# A minibinder for a deoR-type helix-turn-helix protein

The target, an HTH deoR-type domain-containing protein from Pseudomonadota: MDTQRLFQIYLLLLPGEQVTAVQLAQATGASERTVYRDLQRLAQAGLQVHGAAGVGYRLREPAALPPLLLSADEMRALVAGAYAAQDSGDAAIAQASGSLLDKVRAIVPPRSRAKYGLRT

The starting design, a 91-residue minibinder: TLVKEVKKIMKNPEVKKAQKGAEKMIRRHRRRRRRRRRRREEEEELELLIALYALANAAGRVAIRRGDKRLARRVDRMEDILARRIIRRLA

Predicted structure:
Amino acid sequence: MDTQRLFQIYLLLLPGEQVTAVQLAQATGASERTVYRDLQRLAQAGLQVHGAAGVGYRLREPAALPPLLLSADEMRALVAGAYAAQDSGDAAIAQASGSLLDKVRAIVPPRSRAKYGLRT
Amino acid sequence: TLVKEVKKIMKNPEVKKAQKGAEKMIRRHRRRRRRRRRRREEEEELELLIALYALANAAGRVAIRRGDKRLARRVDRMEDILARRIIRRLA
């Protein structure tokens, strides 16, 4: 799995304009066959990549993201998992987990933070 | 252009370090989970989302330090989308 190439492809699609497999292959230095496989992988992961060969591809995400609806138990599991990932000893994962926790803190009222296991 | 900015960002040592860290985490995660009998495709999909999130986070930090406001906003939106997908899969 080439995470750098998949990152490049998704970022190129993110403006929502139509991009051809040829354009993506040229941008990434991969073959068109590889790009088609990459696009399928992104779509299978649930990213909203839409299109067809010969026509082009675009990301169809809403301009405003809908609110997440999580149960209290789901939120507690997310928070516990993110703290565990911070303790993994991998600096990049610890940084990303901290970023995710910051996003959670932004949506949880301060007086509810202890309820979900959020520190400080 | 966006392509030029992305290629420059991907060469940055901090972004490369995040890429290597994400790949290392995926390898450790797979070794730990092979006994738990999860669907292989679902694990690979989650690993991809987490790796892309880590790369977006690193690229965003670099873009902010360089003053590239356009790339920083774009990568921030990418982070938000990926975070929501990760959260839904963990729930």

The starting design lays helices 1, 3 and 4 against the target's first helix, around F7, Y10 and L11, and the nearby stretch from Q44 to L47. It also reaches further along the target, near L65 and S99. Nothing here has been tested at the bench: all structures and all changes in binding are computed.

Each variant is made from the best design so far and compared with it. Residues belong to the binder unless assigned to the target.

## Helix 3 and its neighbours

What does L52→V/A83→L, in helices 3 and 4, do? Computed binding goes down sharply. L52 originally rests on target L6 and F7, while A83 only grazes the target. A shorter valine may fail to fill that space, but the variant has no reliable pose, so the cause is uncertain.

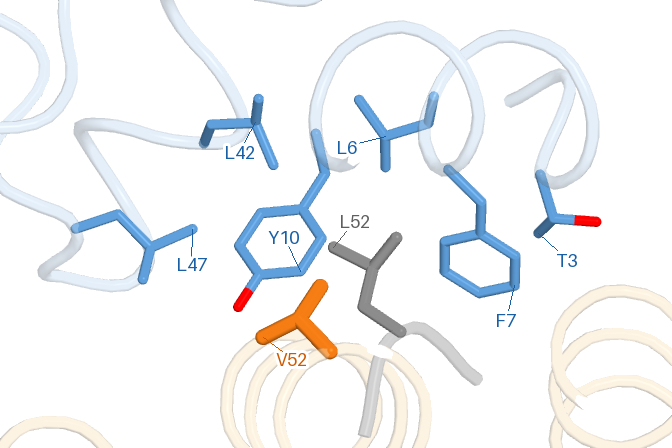
L52→V beside target L6, F7 and Y10, with the old side chain gray, the new one orange and target residues blue. Only one of the repeated predictions is pictured each time, with dashes for its possible hydrogen bonds; the description keeps to bonds found in a majority of the models.

How does R30→I/R89→K, in helices 2 and 4, fare? Computed binding goes down, and the binder cannot be placed with confidence. R30 hardly meets the target, whereas R89 hydrogen-bonds to the backbone of target A45. Lysine keeps the charge but has less reach and fewer hydrogen-bond donors.

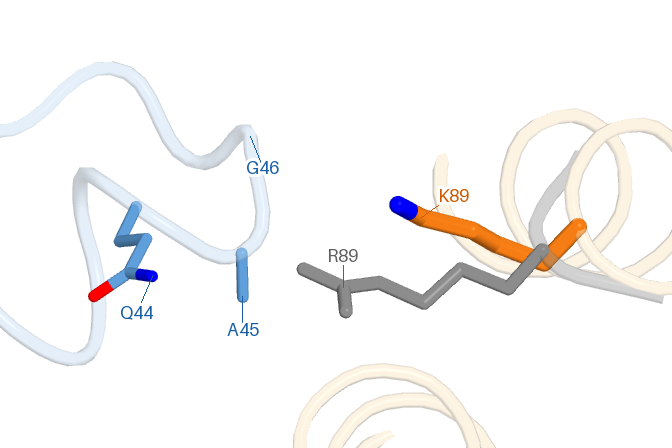
R89→K beside target Q44, A45 and G46.

And E45→R/R89→K, which pairs that lysine with a helix 3 replacement? Here too computed binding goes down, with no dependable pose. E45 lies against target Q44 and A45, so arginine reverses a charge at the interface. Both pairs implicate the loss of R89, though neither isolates it.

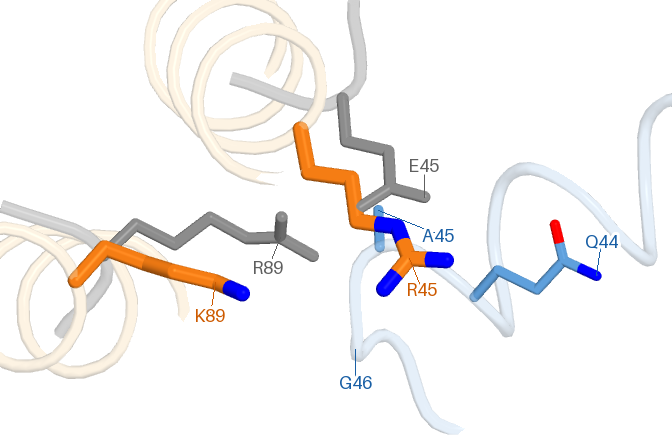
E45→R/R89→K beside target Q44, A45 and G46.

What follows from D80→A/A83→K in helix 4? Computed binding stays about level, and the starting design is kept. Both positions only skim the target beforehand; afterwards A80 brushes target A64 and K83 has no lasting contact. Y53 loses its hydrogen bond to target S99, apparently at little net cost.

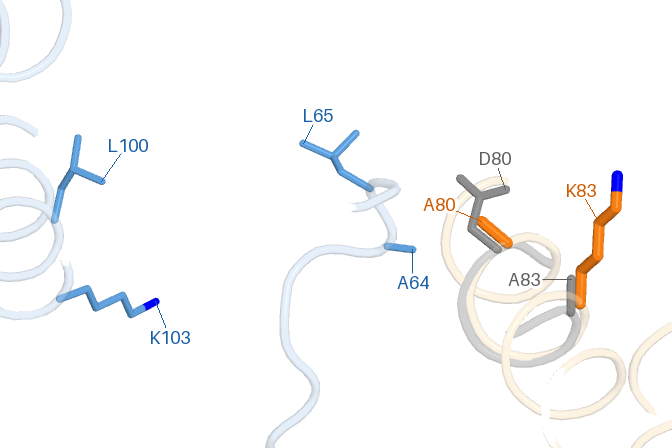
D80→A/A83→K near target A64, L65, L100 and K103.

How does the design respond to N57→D in helix 3? Computed binding goes down. Asparagine hydrogen-bonds to target S99, while aspartate lies against target A96 instead. Trading a neutral hydrogen-bond donor for a charge may be the cost, and M10 and A51 also lose contacts with the target's first helix.

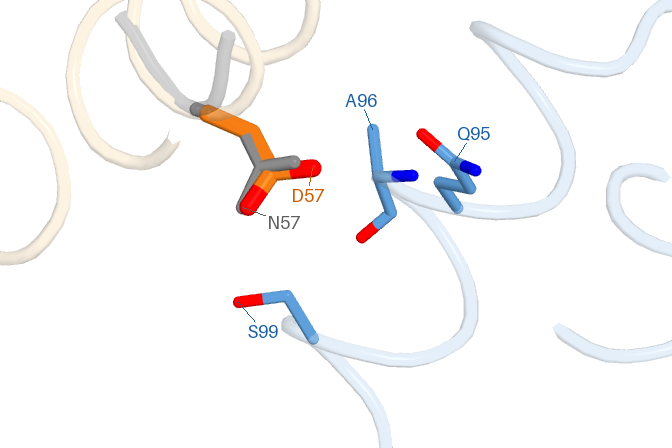
N57→D beside target Q95, A96 and S99.

## Along the target's first helix

What happens with R74→L in helix 4? Computed binding goes up, making this the best design so far. Arginine lies across target L11, L14 and P15, all nonpolar. Leucine keeps L14 and P15 and probably suits them better because it brings no charge. Elsewhere, L2 gains contact with target P15, and Q19 hydrogen-bonds to target Q4.

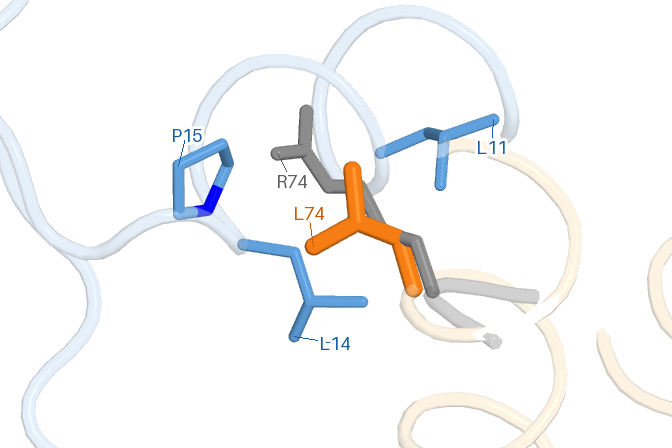
R74→L beside target L11, L14 and P15.

Where does Q19→F/E45→I/N57→H, across helices 2 and 3, lead? Computed binding goes down. F19 rests on target T3 and Q4 but cannot keep the hydrogen bond to Q4. I45 holds target A45 and loses Q44, while H57 exchanges the bond to target S99 for contact with Q95. The lost polar interactions may matter, but their shares cannot be separated.

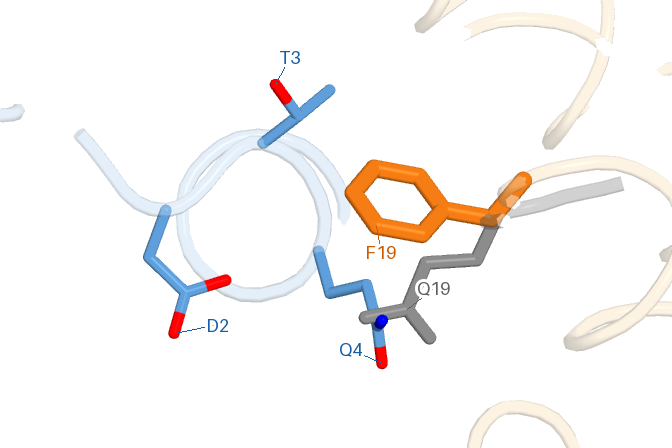
Q19→F beside target D2, T3 and Q4.

What comes of K7→R/R34→H/M78→A, in helices 1, 2 and 4? Computed binding goes up, and all three are carried forward. R7 adds hydrogen bonds to the backbone of target Q26 and A27, while position 34 stays clear of the target. M78 spans target F7, Y10 and L14; alanine touches only Y10, and A56 now meets F7. The smaller residue may let the helices settle closer, though R7 could equally explain the gain.

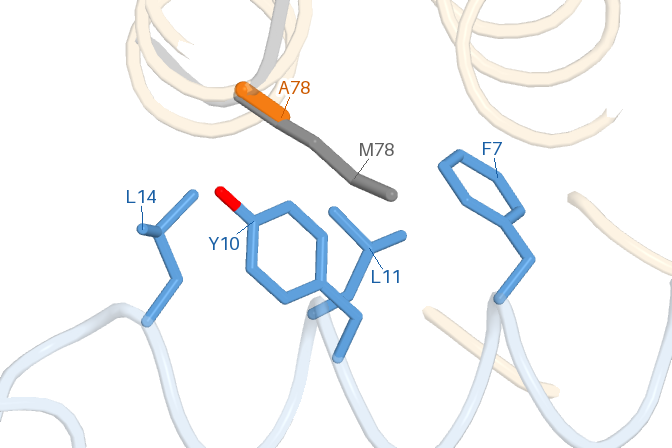
M78→A beside target F7, Y10, L11 and L14.

What is the effect of L52→I/A56→I/I87→V, in helices 3 and 4? Computed binding goes down steeply, leaving no trustworthy pose. L52 and A56 both sit against target F7, where isoleucine's branch near the backbone could crowd the fit. Valine also shortens a side chain that reaches target L68, L70 and L78.

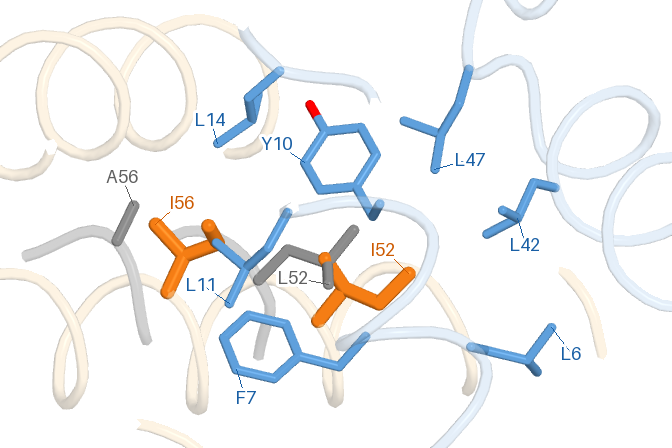
L52→I/A56→I beside target L6, F7, Y10 and L47.

How about R7→M/E14→H/E79→Q, in helices 1, 2 and 4? The result is a large drop in computed binding. Methionine cannot make R7's hydrogen bonds to the backbone of target Q26 and A27. Q79 loses the glutamate's bond to target S99 and its contact with K103, and H14 gives up a faint touch on target Q95. The polar losses at 7 and 79 are plausible causes.

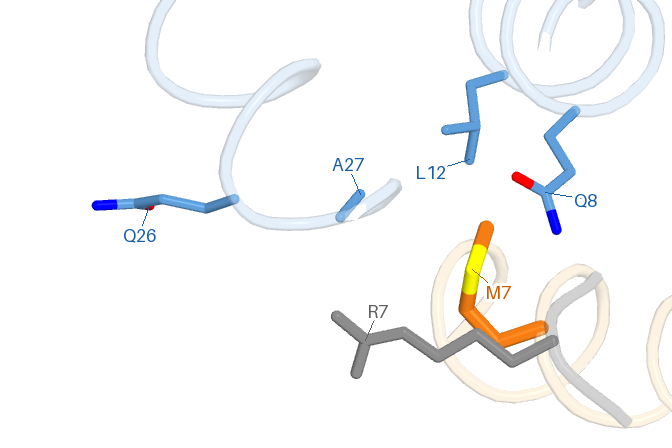
R7→M beside target Q8, L12, Q26 and A27.

What does L2→Y/A51→R, in helices 1 and 3, bring? Computed binding goes up, and the pair joins the best design so far. Tyrosine keeps leucine's contacts with target L12 and P15, adds L11 and hydrogen-bonds to the L11 backbone. A ring with a polar tip seems well matched to this end of the target helix. R51 rests on target T3 as alanine does, and its contribution is unknown.

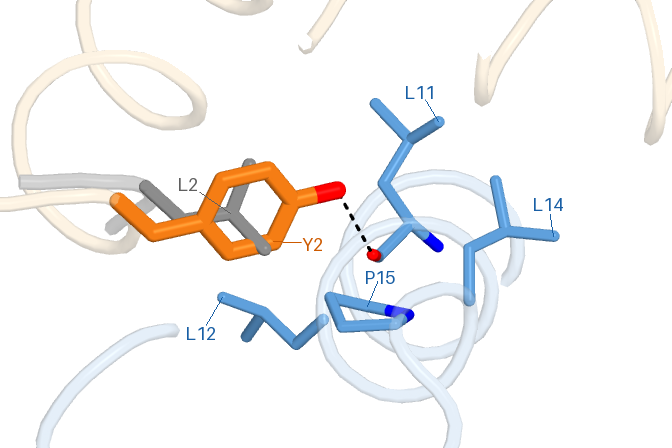
L2→Y beside target L11, L12, L14 and P15.

## Around target F7, Y10 and L47

How does L74→Y/L82→F, both in helix 4, turn out? Computed binding goes up, and both rings are kept. Y74 covers target L14 and P15, as leucine does. F82 retains target Y10 and L47 and also reaches F7, which suggests it fills this partly aromatic patch more fully. L52 and V75 gain contacts too, and neither replacement is tested alone.

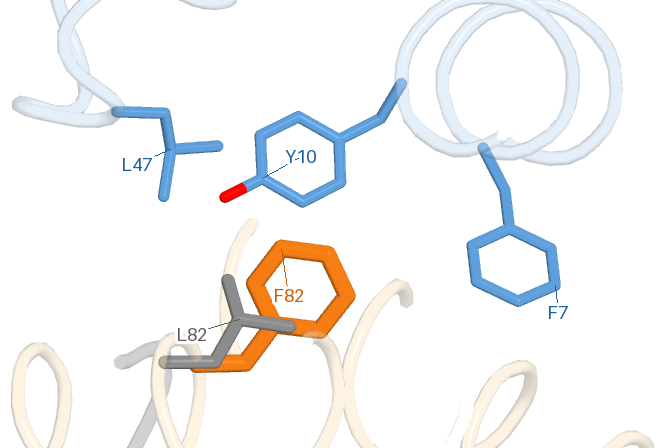
L82→F beside target F7, Y10 and L47.

What about L52→M/F82→Q, in helices 3 and 4? Computed binding goes down a long way. Methionine keeps target F7 but leaves T3 and L6 for Y10, L42 and L47. Glutamine only grazes target F7 and Y10, putting a polar group where the ring sat. Either change could spoil this nonpolar core.

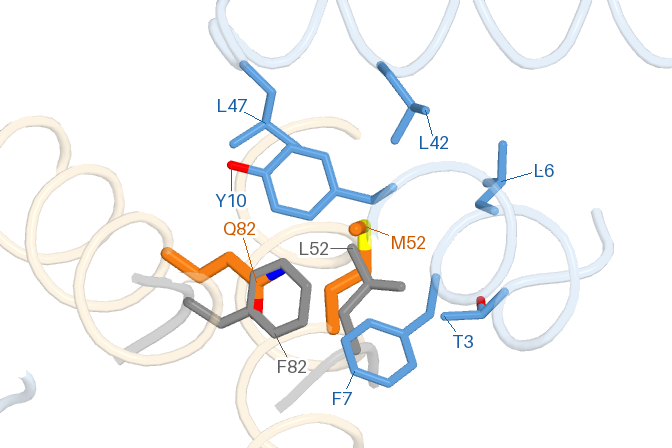
L52→M/F82→Q among target L6, F7, Y10, L42 and L47.

What results from L52→I/I81→L, in the same helices? Again computed binding goes down heavily. I52 keeps only target F7, losing T3 and L6, and F82 loses its own contact with F7. Position 81 skims target Y10 and L47 with either residue. Leucine's particular shape at 52 therefore seems important, although every replacement there comes with another.

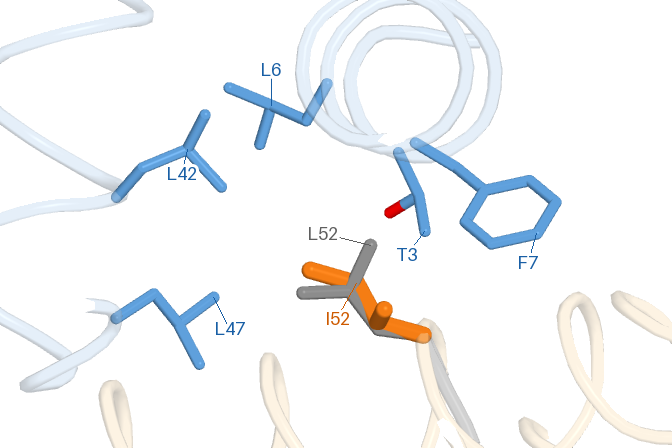
L52→I beside target T3, L6, F7 and L47.

## The rim and helix 1

What does Q19→A in helix 2 do? Computed binding is essentially unchanged, and glutamine stays. By now Q19 only brushes target T3 and Q4, and alanine still brushes Q4, so there appears to be little to lose.

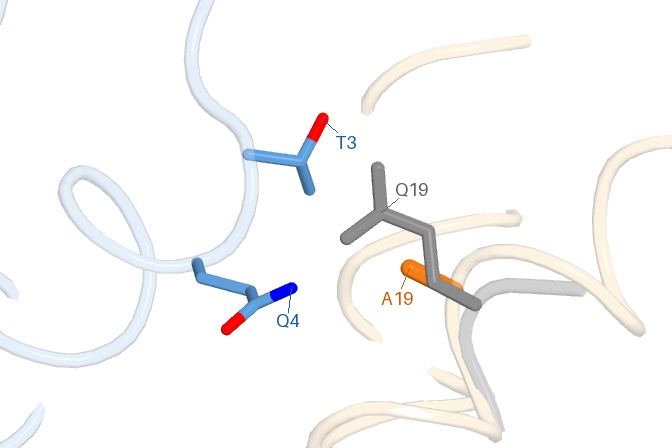
Q19→A beside target T3 and Q4.

And T1→S/E5→S/R36→S, in helix 1 and the loops? Computed binding holds about steady, and the serines are not adopted. None of these positions keeps a contact with the target before or after, which fits the outcome.

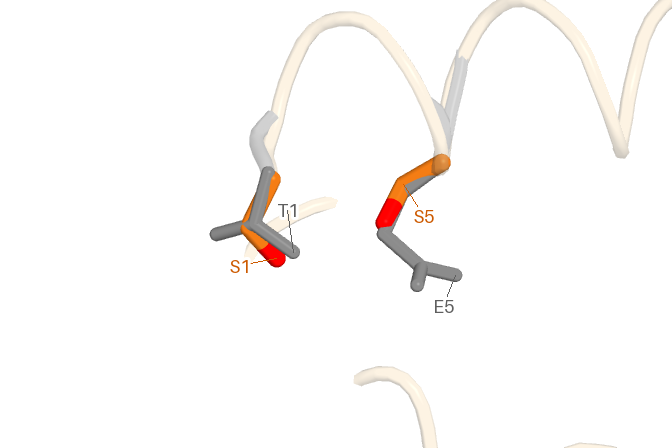
T1→S/E5→S, with no target residue near enough to be drawn.

How does M10→Y/K16→I/R84→Y, in helices 1, 2 and 4, compare? Computed binding goes down, and the pose shifts. The tyrosine at 10 keeps methionine's contacts with target Q4, F7 and Q8 and adds hydrogen bonds to the Q4 and Q8 backbone. Y84 newly meets target L65, P66 and L68, while I16 loses a light touch on target Q4 and V6 leaves target L12. With so much gained, the contacts do not explain the decline.

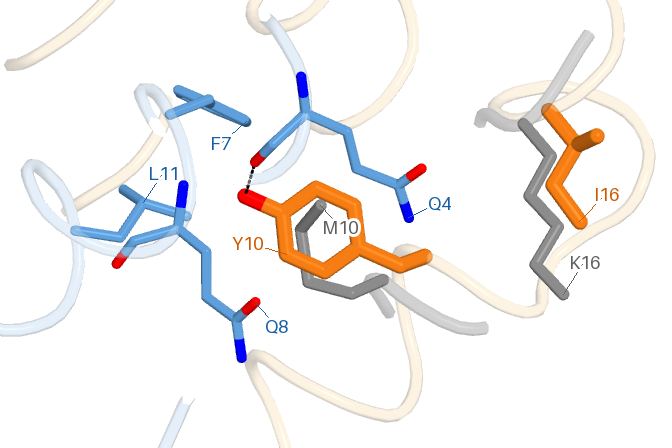
M10→Y/K16→I beside target Q4, F7, Q8 and L11, with the old binder laid onto the new pose.

## What the target wants

The best design overall carries L2→Y/K7→R/R34→H/A51→R/R74→Y/M78→A/L82→F. Its computed binding is far above the starting design's, and its interface is predicted with confidence.

Its sequence: TYVKEVRKIMKNPEVKKAQKGAEKMIRRHRRRRHRRRRRREEEEELELLIRLYALANAAGRVAIRRGDKRLARYVDRAEDIFARRIIRRLA

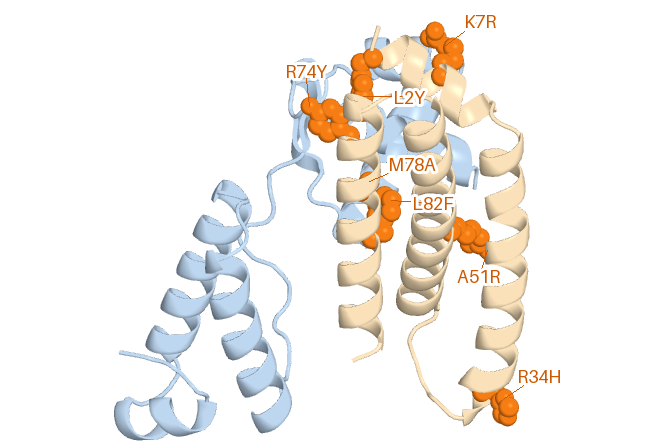
The final complex, with the target pale blue, the binder pale orange and side chains that differ from the start as orange spheres.

The predictions favor close nonpolar packing around target F7, supplied by M10, L52, L55, A56, A59 and F82. The best combination has leucine at 52, small residues at 56 and 78, and an aromatic ring at 82 against target Y10 and L47. Target L14 and P15 appear to prefer leucine or tyrosine over arginine at 74, while Y2 covers target L11 and bonds to its backbone.

At the edges, R77 forms a salt bridge with target E61, and R89 bonds to the backbone of target A45. Keeping R89, E45, R7, N57 and E79 is the cautious choice, although the last three make no notable contact in the final model.

The predictions disfavor aspartate at 57, and variants with valine, isoleucine or methionine at 52, a bulkier 56 or a polar 82, though these core replacements are never tested singly. Positions 1, 5 and 36 tolerate serine, and 19 tolerates alanine, with little change in computed binding.